Target, E11 protein: MAQDYYANKYGIQLEEFLIWGSEWDLKFWKYNFTTGQGFALTNALKYTVRAGKKPDEPYEKDMGKYNDYIDMAVKMGFERSEAEDWVALQKSIFEEFKGKKAEIEELEKRKEMKENDEIRRL
Starting binder, an 88-residue minibinder: GEERKRRIAYEAVRLIRELARETGNDIYEDAADLVDDVAEAPGSPSARLIFRQVAGVLSEHVRRGYLNREDERIAEEIIALLRELLAS

In silico complex, binder last:
């Protein structure tokens, strides 16, 4: 999947986000999706990320696949607006995702802030 | 270890793409692409999530009788590989 049509505005591949995105993992684990719901929503994300960008693939065809996977999630018990909103949220988080290195640096900053806050309370 | 898991993940990708060719079902190409996306880090929580998703979909399709006998054999092999990844 290492293709231009899966890159965000920083050039980060969607597959790196799927592996290393802590906000992606956190929200997935929080929703307690069934395996079928997870499959459908993950694919819906991929298609909306690439829609209109893949050579020789019409935007409408990719958005058709997006809608097919949203339909699948709805058949499995999701409200349509919730499925669409969740996918749109993940897409927006992905567009701001700066990669594995930046994610690690952000986690280290959060640890430093927590440690400093504890020191102030002593 | 991790190299062994990578080999298993990429073997699963190969078999899922074979299943896609045999059935003409785009769902299996999408499943193969998902496994391929995480195959370099098969021990990651996100990879484990993807392996469960794909194994679940294939198990459901076998249960529902969507596949002929030969394609069921391919699907069961894929499920076994994904379960092996999940067990480690």

The binder sits on a helical face of the target, running from Glu15, Leu18, Ile19, Ser22 and Glu23 through a loop at Phe33 and Thr34 to a helix carrying Thr35, Gly38, Phe39, Thr42, Asn43, Lys46 and Tyr47. Lys65 and Tyr69 lie at one edge. Phe39 is the greasy centre, and the lysines make part of the rim positive.

Two binder helices do most of the work. Helix 2 brings Ile27, Ala31 and Leu34 to Phe39, with Asp30 and Asp37 facing the lysines. Helix 3 adds Gln53, Val54 and Val57 around Phe39, and Ser46 near Leu18 and Ile19.

The structures and the binding outcomes below are all computed, the latter from how a structure prediction model scores each interface; none was measured. Each step starts from the best design so far.

## Step 1: Ile27→Thr + Asp37→Glu

Changing Ile27→Thr and Asp37→Glu together is predicted to impair binding severely. In the starting design, Ile27 lies against the target's Phe39 and Met72, while Asp37 pairs with Lys46 but sits close to the like-charged Glu15. With both changes, the model no longer settles on a docked arrangement. Losing greasy surface beside Phe39 may contribute, but the pair can't be separated. The starting design stays.

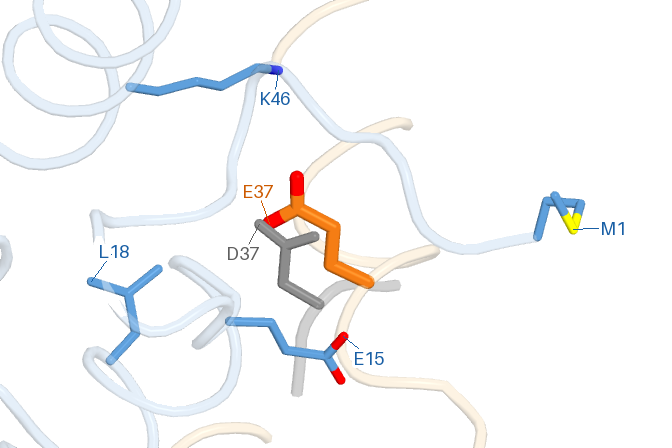
Binder change Asp37→Glu, with the old side chain gray, the new one orange, and the target's Met1, Glu15, Leu18 and Lys46 blue. Only one of the repeated predictions is pictured each time, with dashes for its possible hydrogen bonds; the text counts only contacts that most of the models share.

## Step 2: Ala31→Met

With Ala31→Met on helix 2, predicted affinity falls. Ala31 is a small residue resting on the target's Phe39. The longer Met31 touches Phe28 instead, and the whole binder is modelled in a different pose. A likely reading is that the bulkier side chain doesn't fit where alanine did. The change is dropped.

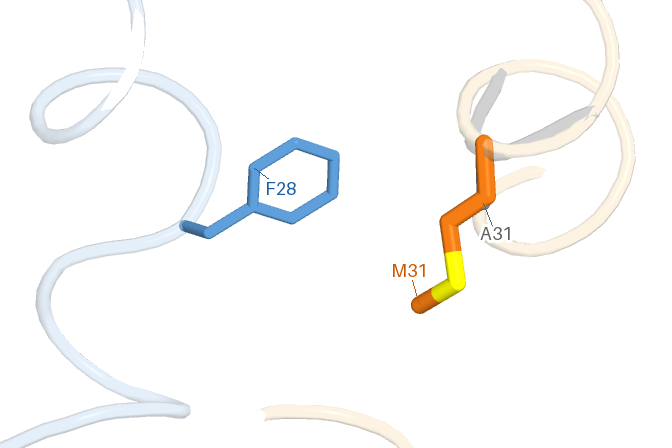
Binder change Ala31→Met near the target's Phe28, with the old binder laid onto the new pose.

## Step 3: Asp37→Ala + Gln53→Tyr

Asp37→Ala on helix 2 and Gln53→Tyr on helix 3, made together, are predicted to improve binding, and both are carried forward. Ala37 gives up the salt bridge to Lys46 and the crowding against Glu15, keeping only light contact with Glu15, Leu18 and Ile19. Tyr53 covers the same target residues as Gln53 did: Thr35, Gly38 and Phe39. Elsewhere, the binder's Asp30 and Asp33 now both pair with Lys46, and Ser46 hydrogen-bonds to Ser22 rather than Asp25. Relief from the Glu15 repulsion is a plausible factor, but this step alone can't divide the credit.

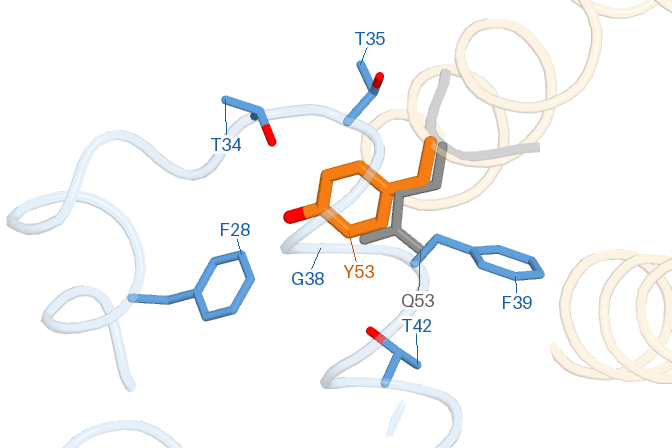
Binder change Gln53→Tyr beside the target's Thr35, Gly38, Phe39 and neighbouring residues.

## Step 4: Asp30→Tyr

Asp30→Tyr is predicted to impair binding by a large margin. Asp30, on helix 2, forms salt bridges with the target's Lys46 and Lys65 and hydrogen bonds with Tyr47 and Tyr69. Tyrosine has no negative charge to offer those lysines, which probably matters here, and the model finds no dependable pose for the variant. Asp30 remains.

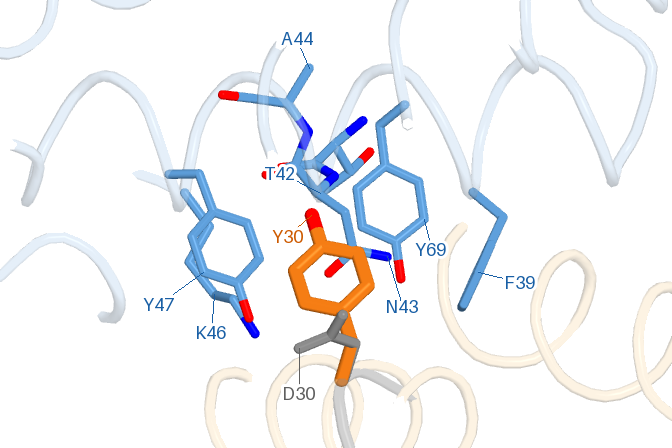
Binder change Asp30→Tyr, laid onto the earlier design's pose, near the target's Lys46, Tyr47 and Tyr69.

## Step 5: Val57→Asp

Predicted affinity falls steeply with Val57→Asp on helix 3. Both the old valine and the new aspartate lie against the target's Phe39, so the contact survives but its character changes: a charged group now faces an aromatic ring. That mismatch is the likeliest cause. Ser46 also loses its hydrogen bond to Ser22, while Leu49 gains contact with Phe28. Val57 is kept.

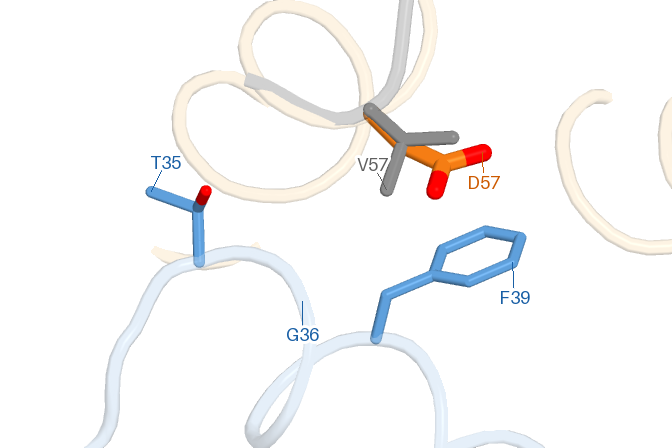
Binder change Val57→Asp against the target's Phe39, with Thr35 and Gly36 nearby.

## Step 6: Asp30→Asn + Leu34→Met

Asp30→Asn and Leu34→Met, both on helix 2, are together predicted to impair binding badly. Asparagine is close to aspartate in size but carries no charge, so it can't form the salt bridges to Lys46 and Lys65. Leu34 lies against the target's Phe39, Thr42 and Asn43, and methionine is a more flexible replacement. The modelled complex loses its reliable pose. The lost charge is a reasonable suspect, though the pair leaves each share open. Neither change is kept.

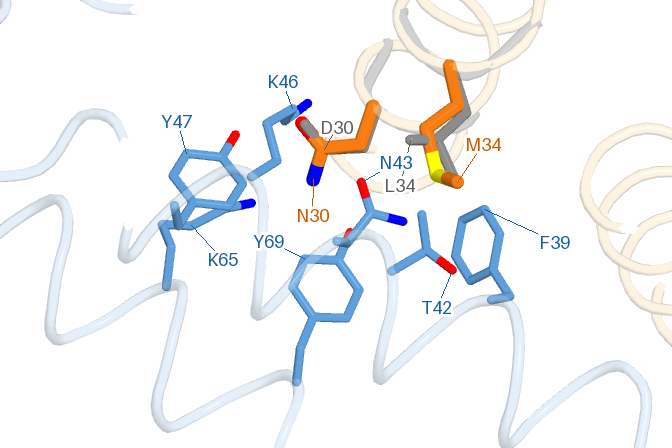
Binder changes Asp30→Asn and Leu34→Met, laid onto the earlier design's pose, near the target's Phe39, Lys46, Tyr47 and Lys65.

## Step 7: Asp33→Leu + Ala37→Thr

The next pair on helix 2 is Asp33→Leu and Ala37→Thr, and it brings a large drop in predicted affinity. Asp33 pairs with the target's Lys46, an attraction leucine can't supply. Ala37 has only light contact with Glu15, Leu18 and Ile19, and threonine adds bulk and a hydroxyl there. No trustworthy docked arrangement emerges, and the two effects can't be told apart. The best design so far is unchanged.

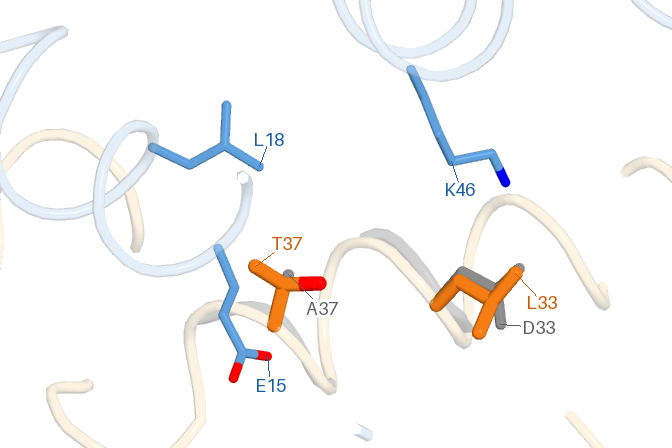
Binder changes Asp33→Leu and Ala37→Thr, laid onto the earlier design's pose, near the target's Glu15, Leu18 and Lys46.

## Step 8: Arg52→Phe

Arg52→Phe on helix 3 is predicted to impair binding. Arg52 only grazes the target's Phe33 and Thr35, whereas Phe52 makes firmer contact with Thr35. More contact, then, comes with a poorer prediction, and the contacts don't explain why. Arg52 stays.

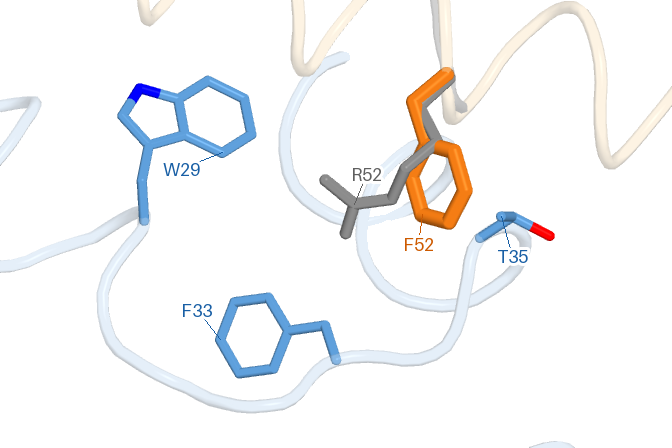
Binder change Arg52→Phe near the target's Trp29, Phe33 and Thr35.

## Step 9: Ala37→Ser

Ala37→Ser adds little more than a hydroxyl, yet predicted affinity drops sharply. The light contacts with the target's Glu15 and Leu18 remain, and only the one with Ile19 disappears. The contacts hardly account for a fall this large; one possibility is that a polar group is poorly placed at this spot. Alanine is retained.

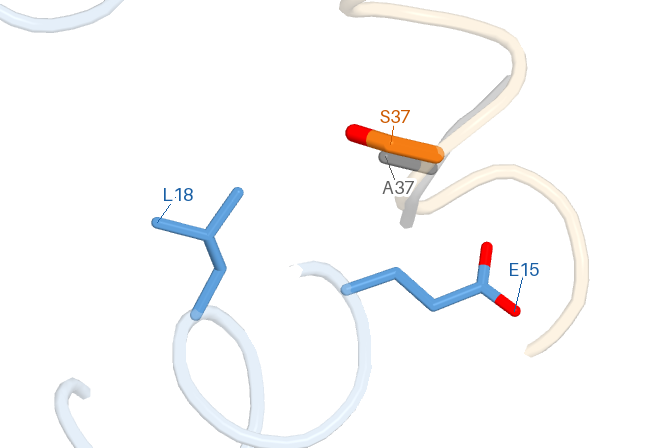
Binder change Ala37→Ser beside the target's Glu15 and Leu18.

## Step 10: Pro45→Arg

Pro45→Arg, at the start of helix 3, is predicted to improve binding and is carried forward. Pro45 lies against the target's Glu23; Arg45 lies against Ser22 instead, and the neighbouring Ser46 loses its hydrogen bond to Ser22. These contacts give no clear reason for the gain. Perhaps a flexible, polar side chain suits this edge better than rigid proline.

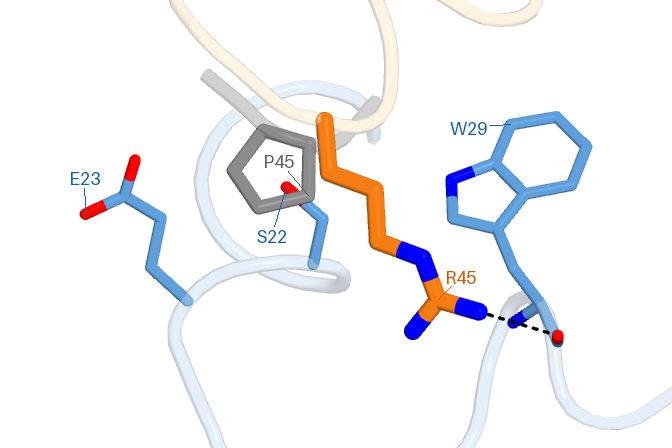
Binder change Pro45→Arg near the target's Ser22, Glu23 and Trp29.

## Step 11: Asp30→His

Replacing Asp30→His is predicted to impair binding greatly. Asp30 still holds its salt bridges to the target's Lys46 and Lys65 and its hydrogen bonds to Tyr47 and Tyr69. Histidine can be polar and form hydrogen bonds, but it lacks the negative charge, which likely counts most beside two lysines. The model can't place the variant with confidence, and Asp30 stays.

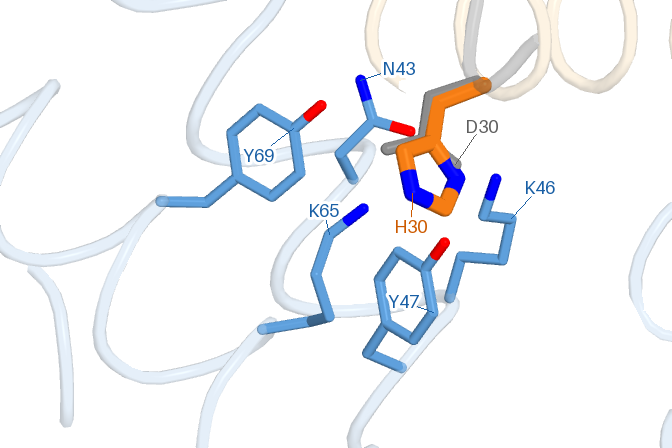
Binder change Asp30→His, laid onto the earlier design's pose, near the target's Lys46, Tyr47, Lys65 and Tyr69.

## Step 12: Ile27→Asp + Ser46→Asn

For Ile27→Asp with Ser46→Asn, the prediction is far weaker binding. Ile27 rests on the target's Phe39, where an aspartate would put charge against a greasy ring. Ser46 hydrogen-bonds to Trp29 and to the backbone of Leu18, and asparagine is larger. With the pose no longer dependable, the charge at position 27 is a likely contributor, but the blame can't be assigned. Both changes are set aside.

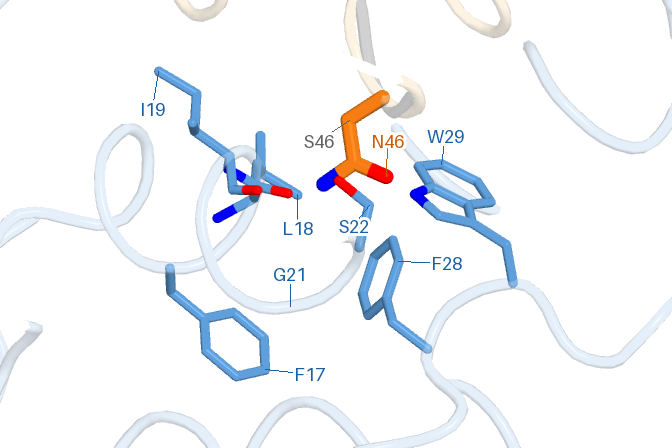
Binder change Ser46→Asn, laid onto the earlier design's pose, near the target's Leu18, Ile19, Ser22 and Trp29.

## Step 13: Ser46→Gly

Ser46→Gly is predicted to improve binding, and it joins the best design so far. This happens although the hydrogen bonds to Leu18 and Trp29 vanish, leaving Gly46 in slight contact with the target's Leu18, Ile19 and Ser22. Asp33 also leaves Met1, and Tyr53 leaves Trp29. The likeliest explanation is space: without a side chain, glycine may let the backbone sit more comfortably here.

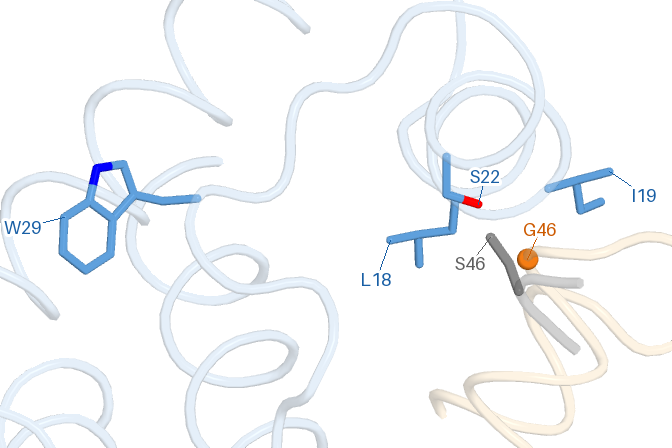
Binder change Ser46→Gly near the target's Leu18, Ile19, Ser22 and Trp29.

## Step 14: Ser44→Asp + Glu70→Gly

Ser44→Asp, in the loop before helix 3, and Glu70→Gly, on helix 4, leave predicted affinity about level. Asp44 gains a salt bridge with the target's Lys100 and contact with Ile19, and the backbones of Gly46 and Ile19 share a hydrogen bond. Position 70 has no steady target contact before or after. The new salt bridge may be too far out on the rim to add much. Neither change is carried forward.

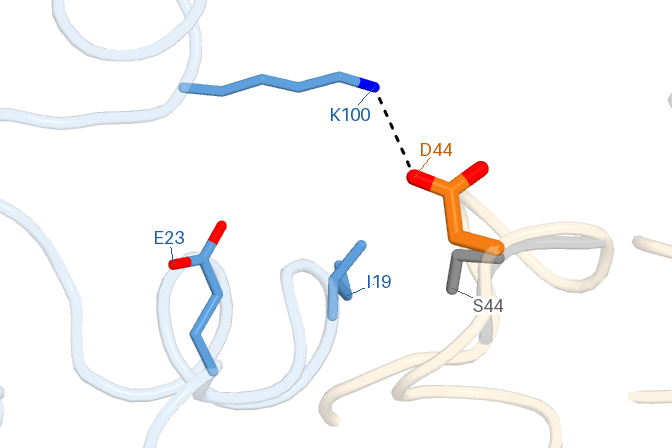
Binder change Ser44→Asp near the target's Ile19, Glu23 and Lys100.

## Step 15: Arg45→Glu

Arg45→Glu reverses the charge at position 45, and predicted binding is essentially unchanged. Arg45 brushes the target's Ser22 and Glu23; Glu45 brushes only Ser22. Such light contact suggests that the sign of the charge matters little at this edge. Arg45 is kept.

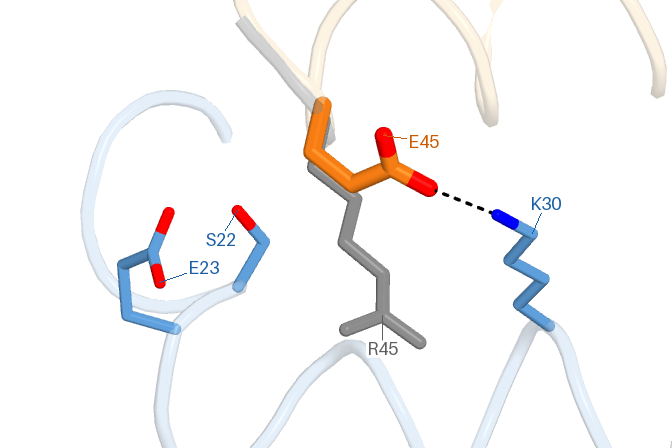
Binder change Arg45→Glu near the target's Ser22, Glu23 and Lys30.

## Step 16: Gly46→Ala

Gly46→Ala adds a single methyl group, and predicted affinity falls. Ala46 gains a hydrogen bond from its backbone to the target's Ser22, and Arg52 gains contact with Thr35, but Val38 loses its contact with Ile19. Even a small side chain may be too much in this tight spot. Glycine remains.

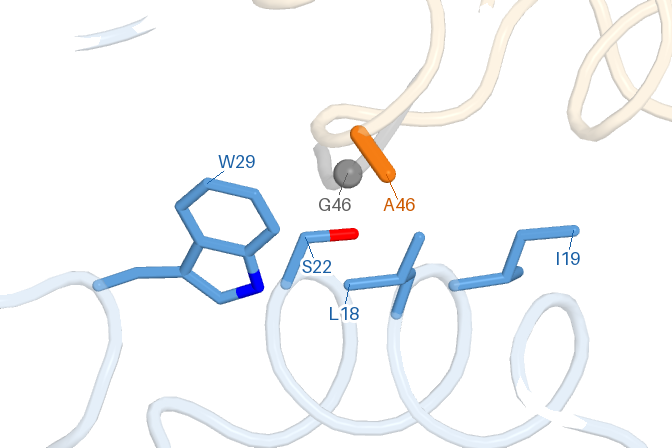
Binder change Gly46→Ala near the target's Leu18, Ile19, Ser22 and Trp29.

## Step 17: Asp30→Val

Asp30→Val is predicted to impair binding heavily. A greasy valine can't replace the salt bridges to the target's Lys46 and Lys65 or the hydrogen bonds to Tyr47 and Tyr69. The missing charge and polarity fit the result, and the modelled pose is again unreliable. The best design so far keeps Asp30.

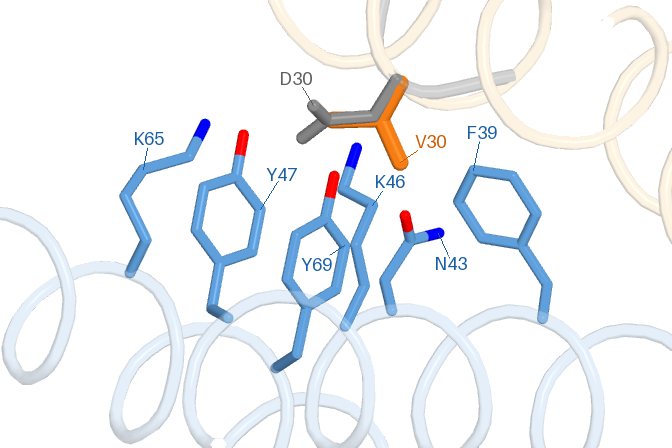
Binder change Asp30→Val, laid onto the earlier design's pose, near the target's Lys46, Tyr47, Lys65 and Tyr69.

## Step 18: Leu34→Ile

Leu34→Ile makes almost no difference to predicted binding. Leu34 touches the target's Phe39, Thr42 and Asn43; Ile34 keeps the first two and loses Asn43. The two side chains are similar in size and greasiness, which probably explains the tie. Leucine stays.

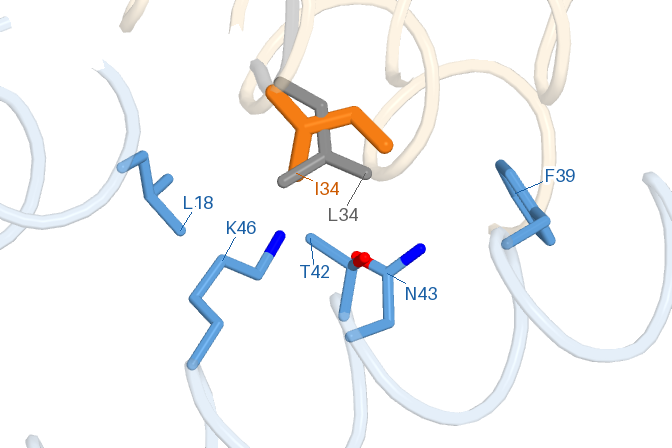
Binder change Leu34→Ile near the target's Phe39, Thr42 and Asn43.

## Step 19: Tyr53→Gln

Tyr53→Gln restores the starting residue at this position, and predicted affinity barely moves. Tyr53 lies against the target's Thr35, Gly38 and Phe39. Gln53 keeps Gly38 and Phe39, and adds hydrogen bonds to Thr42 and the backbone of Gly38. Polar bonds may offset the lost aromatic surface. Tyr53 is kept.

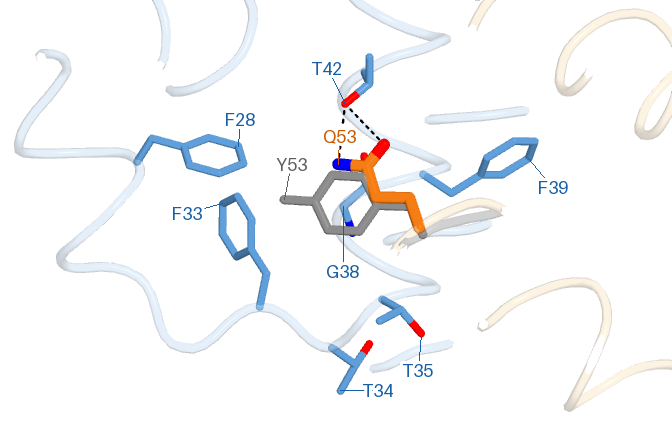
Binder change Tyr53→Gln near the target's Thr35, Gly38, Phe39 and Thr42.

## The final design

The overall best is the design from step 13, carrying Asp37→Ala, Gln53→Tyr, Pro45→Arg and Ser46→Gly. Its predicted binding is far better than the starting design's, and its modelled interface is confident.

Final binder: GEERKRRIAYEAVRLIRELARETGNDIYEDAADLVDAVAEAPGSRGARLIFRYVAGVLSEHVRRGYLNREDERIAEEIIALLRELLAS

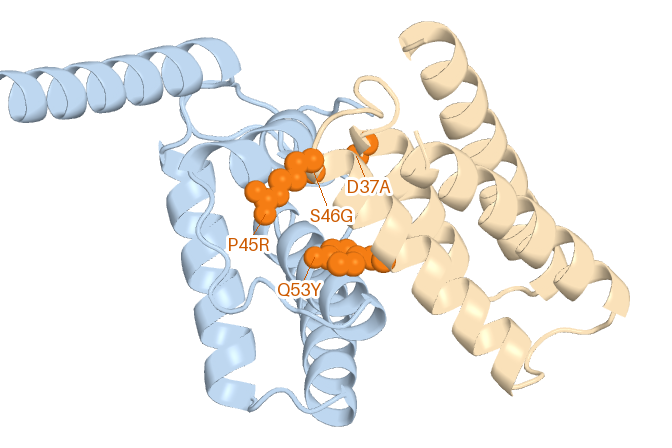
The whole final complex, with the target pale blue, the binder pale orange, and the side chains that differ from the start as orange spheres.

## What this target wants from a binder

The predictions favor a greasy patch over the target's Phe39, with a negative charge beside it. Position 30 is the clearest case: aspartate reaches Lys46, Lys65, Tyr47 and Tyr69, and tyrosine, histidine and valine each do far worse alone. Asp33 also pairs with Lys46, though it was only changed alongside position 37.

Around Phe39, keep Val57 greasy and Ala31 small. Leucine and isoleucine serve equally at 34. Ile27 probably wants to stay greasy too, but both of its replacements came with a second change.

Near Leu18 and Ile19, less is more. Position 46 favors glycine over serine or alanine, and position 37 favors alanine over serine. The step 19 tie hints that Ala37, more than Tyr53, drove the gain in step 3, though the rest of the design had changed by then.

Positions 45 and 53 are more forgiving: arginine and glutamate tie at the first, tyrosine and glutamine at the second. Avoid charge against Phe39, added bulk at 31 or 46, and the assumption that more contact means better binding; Phe52 touches more and is still predicted to do worse.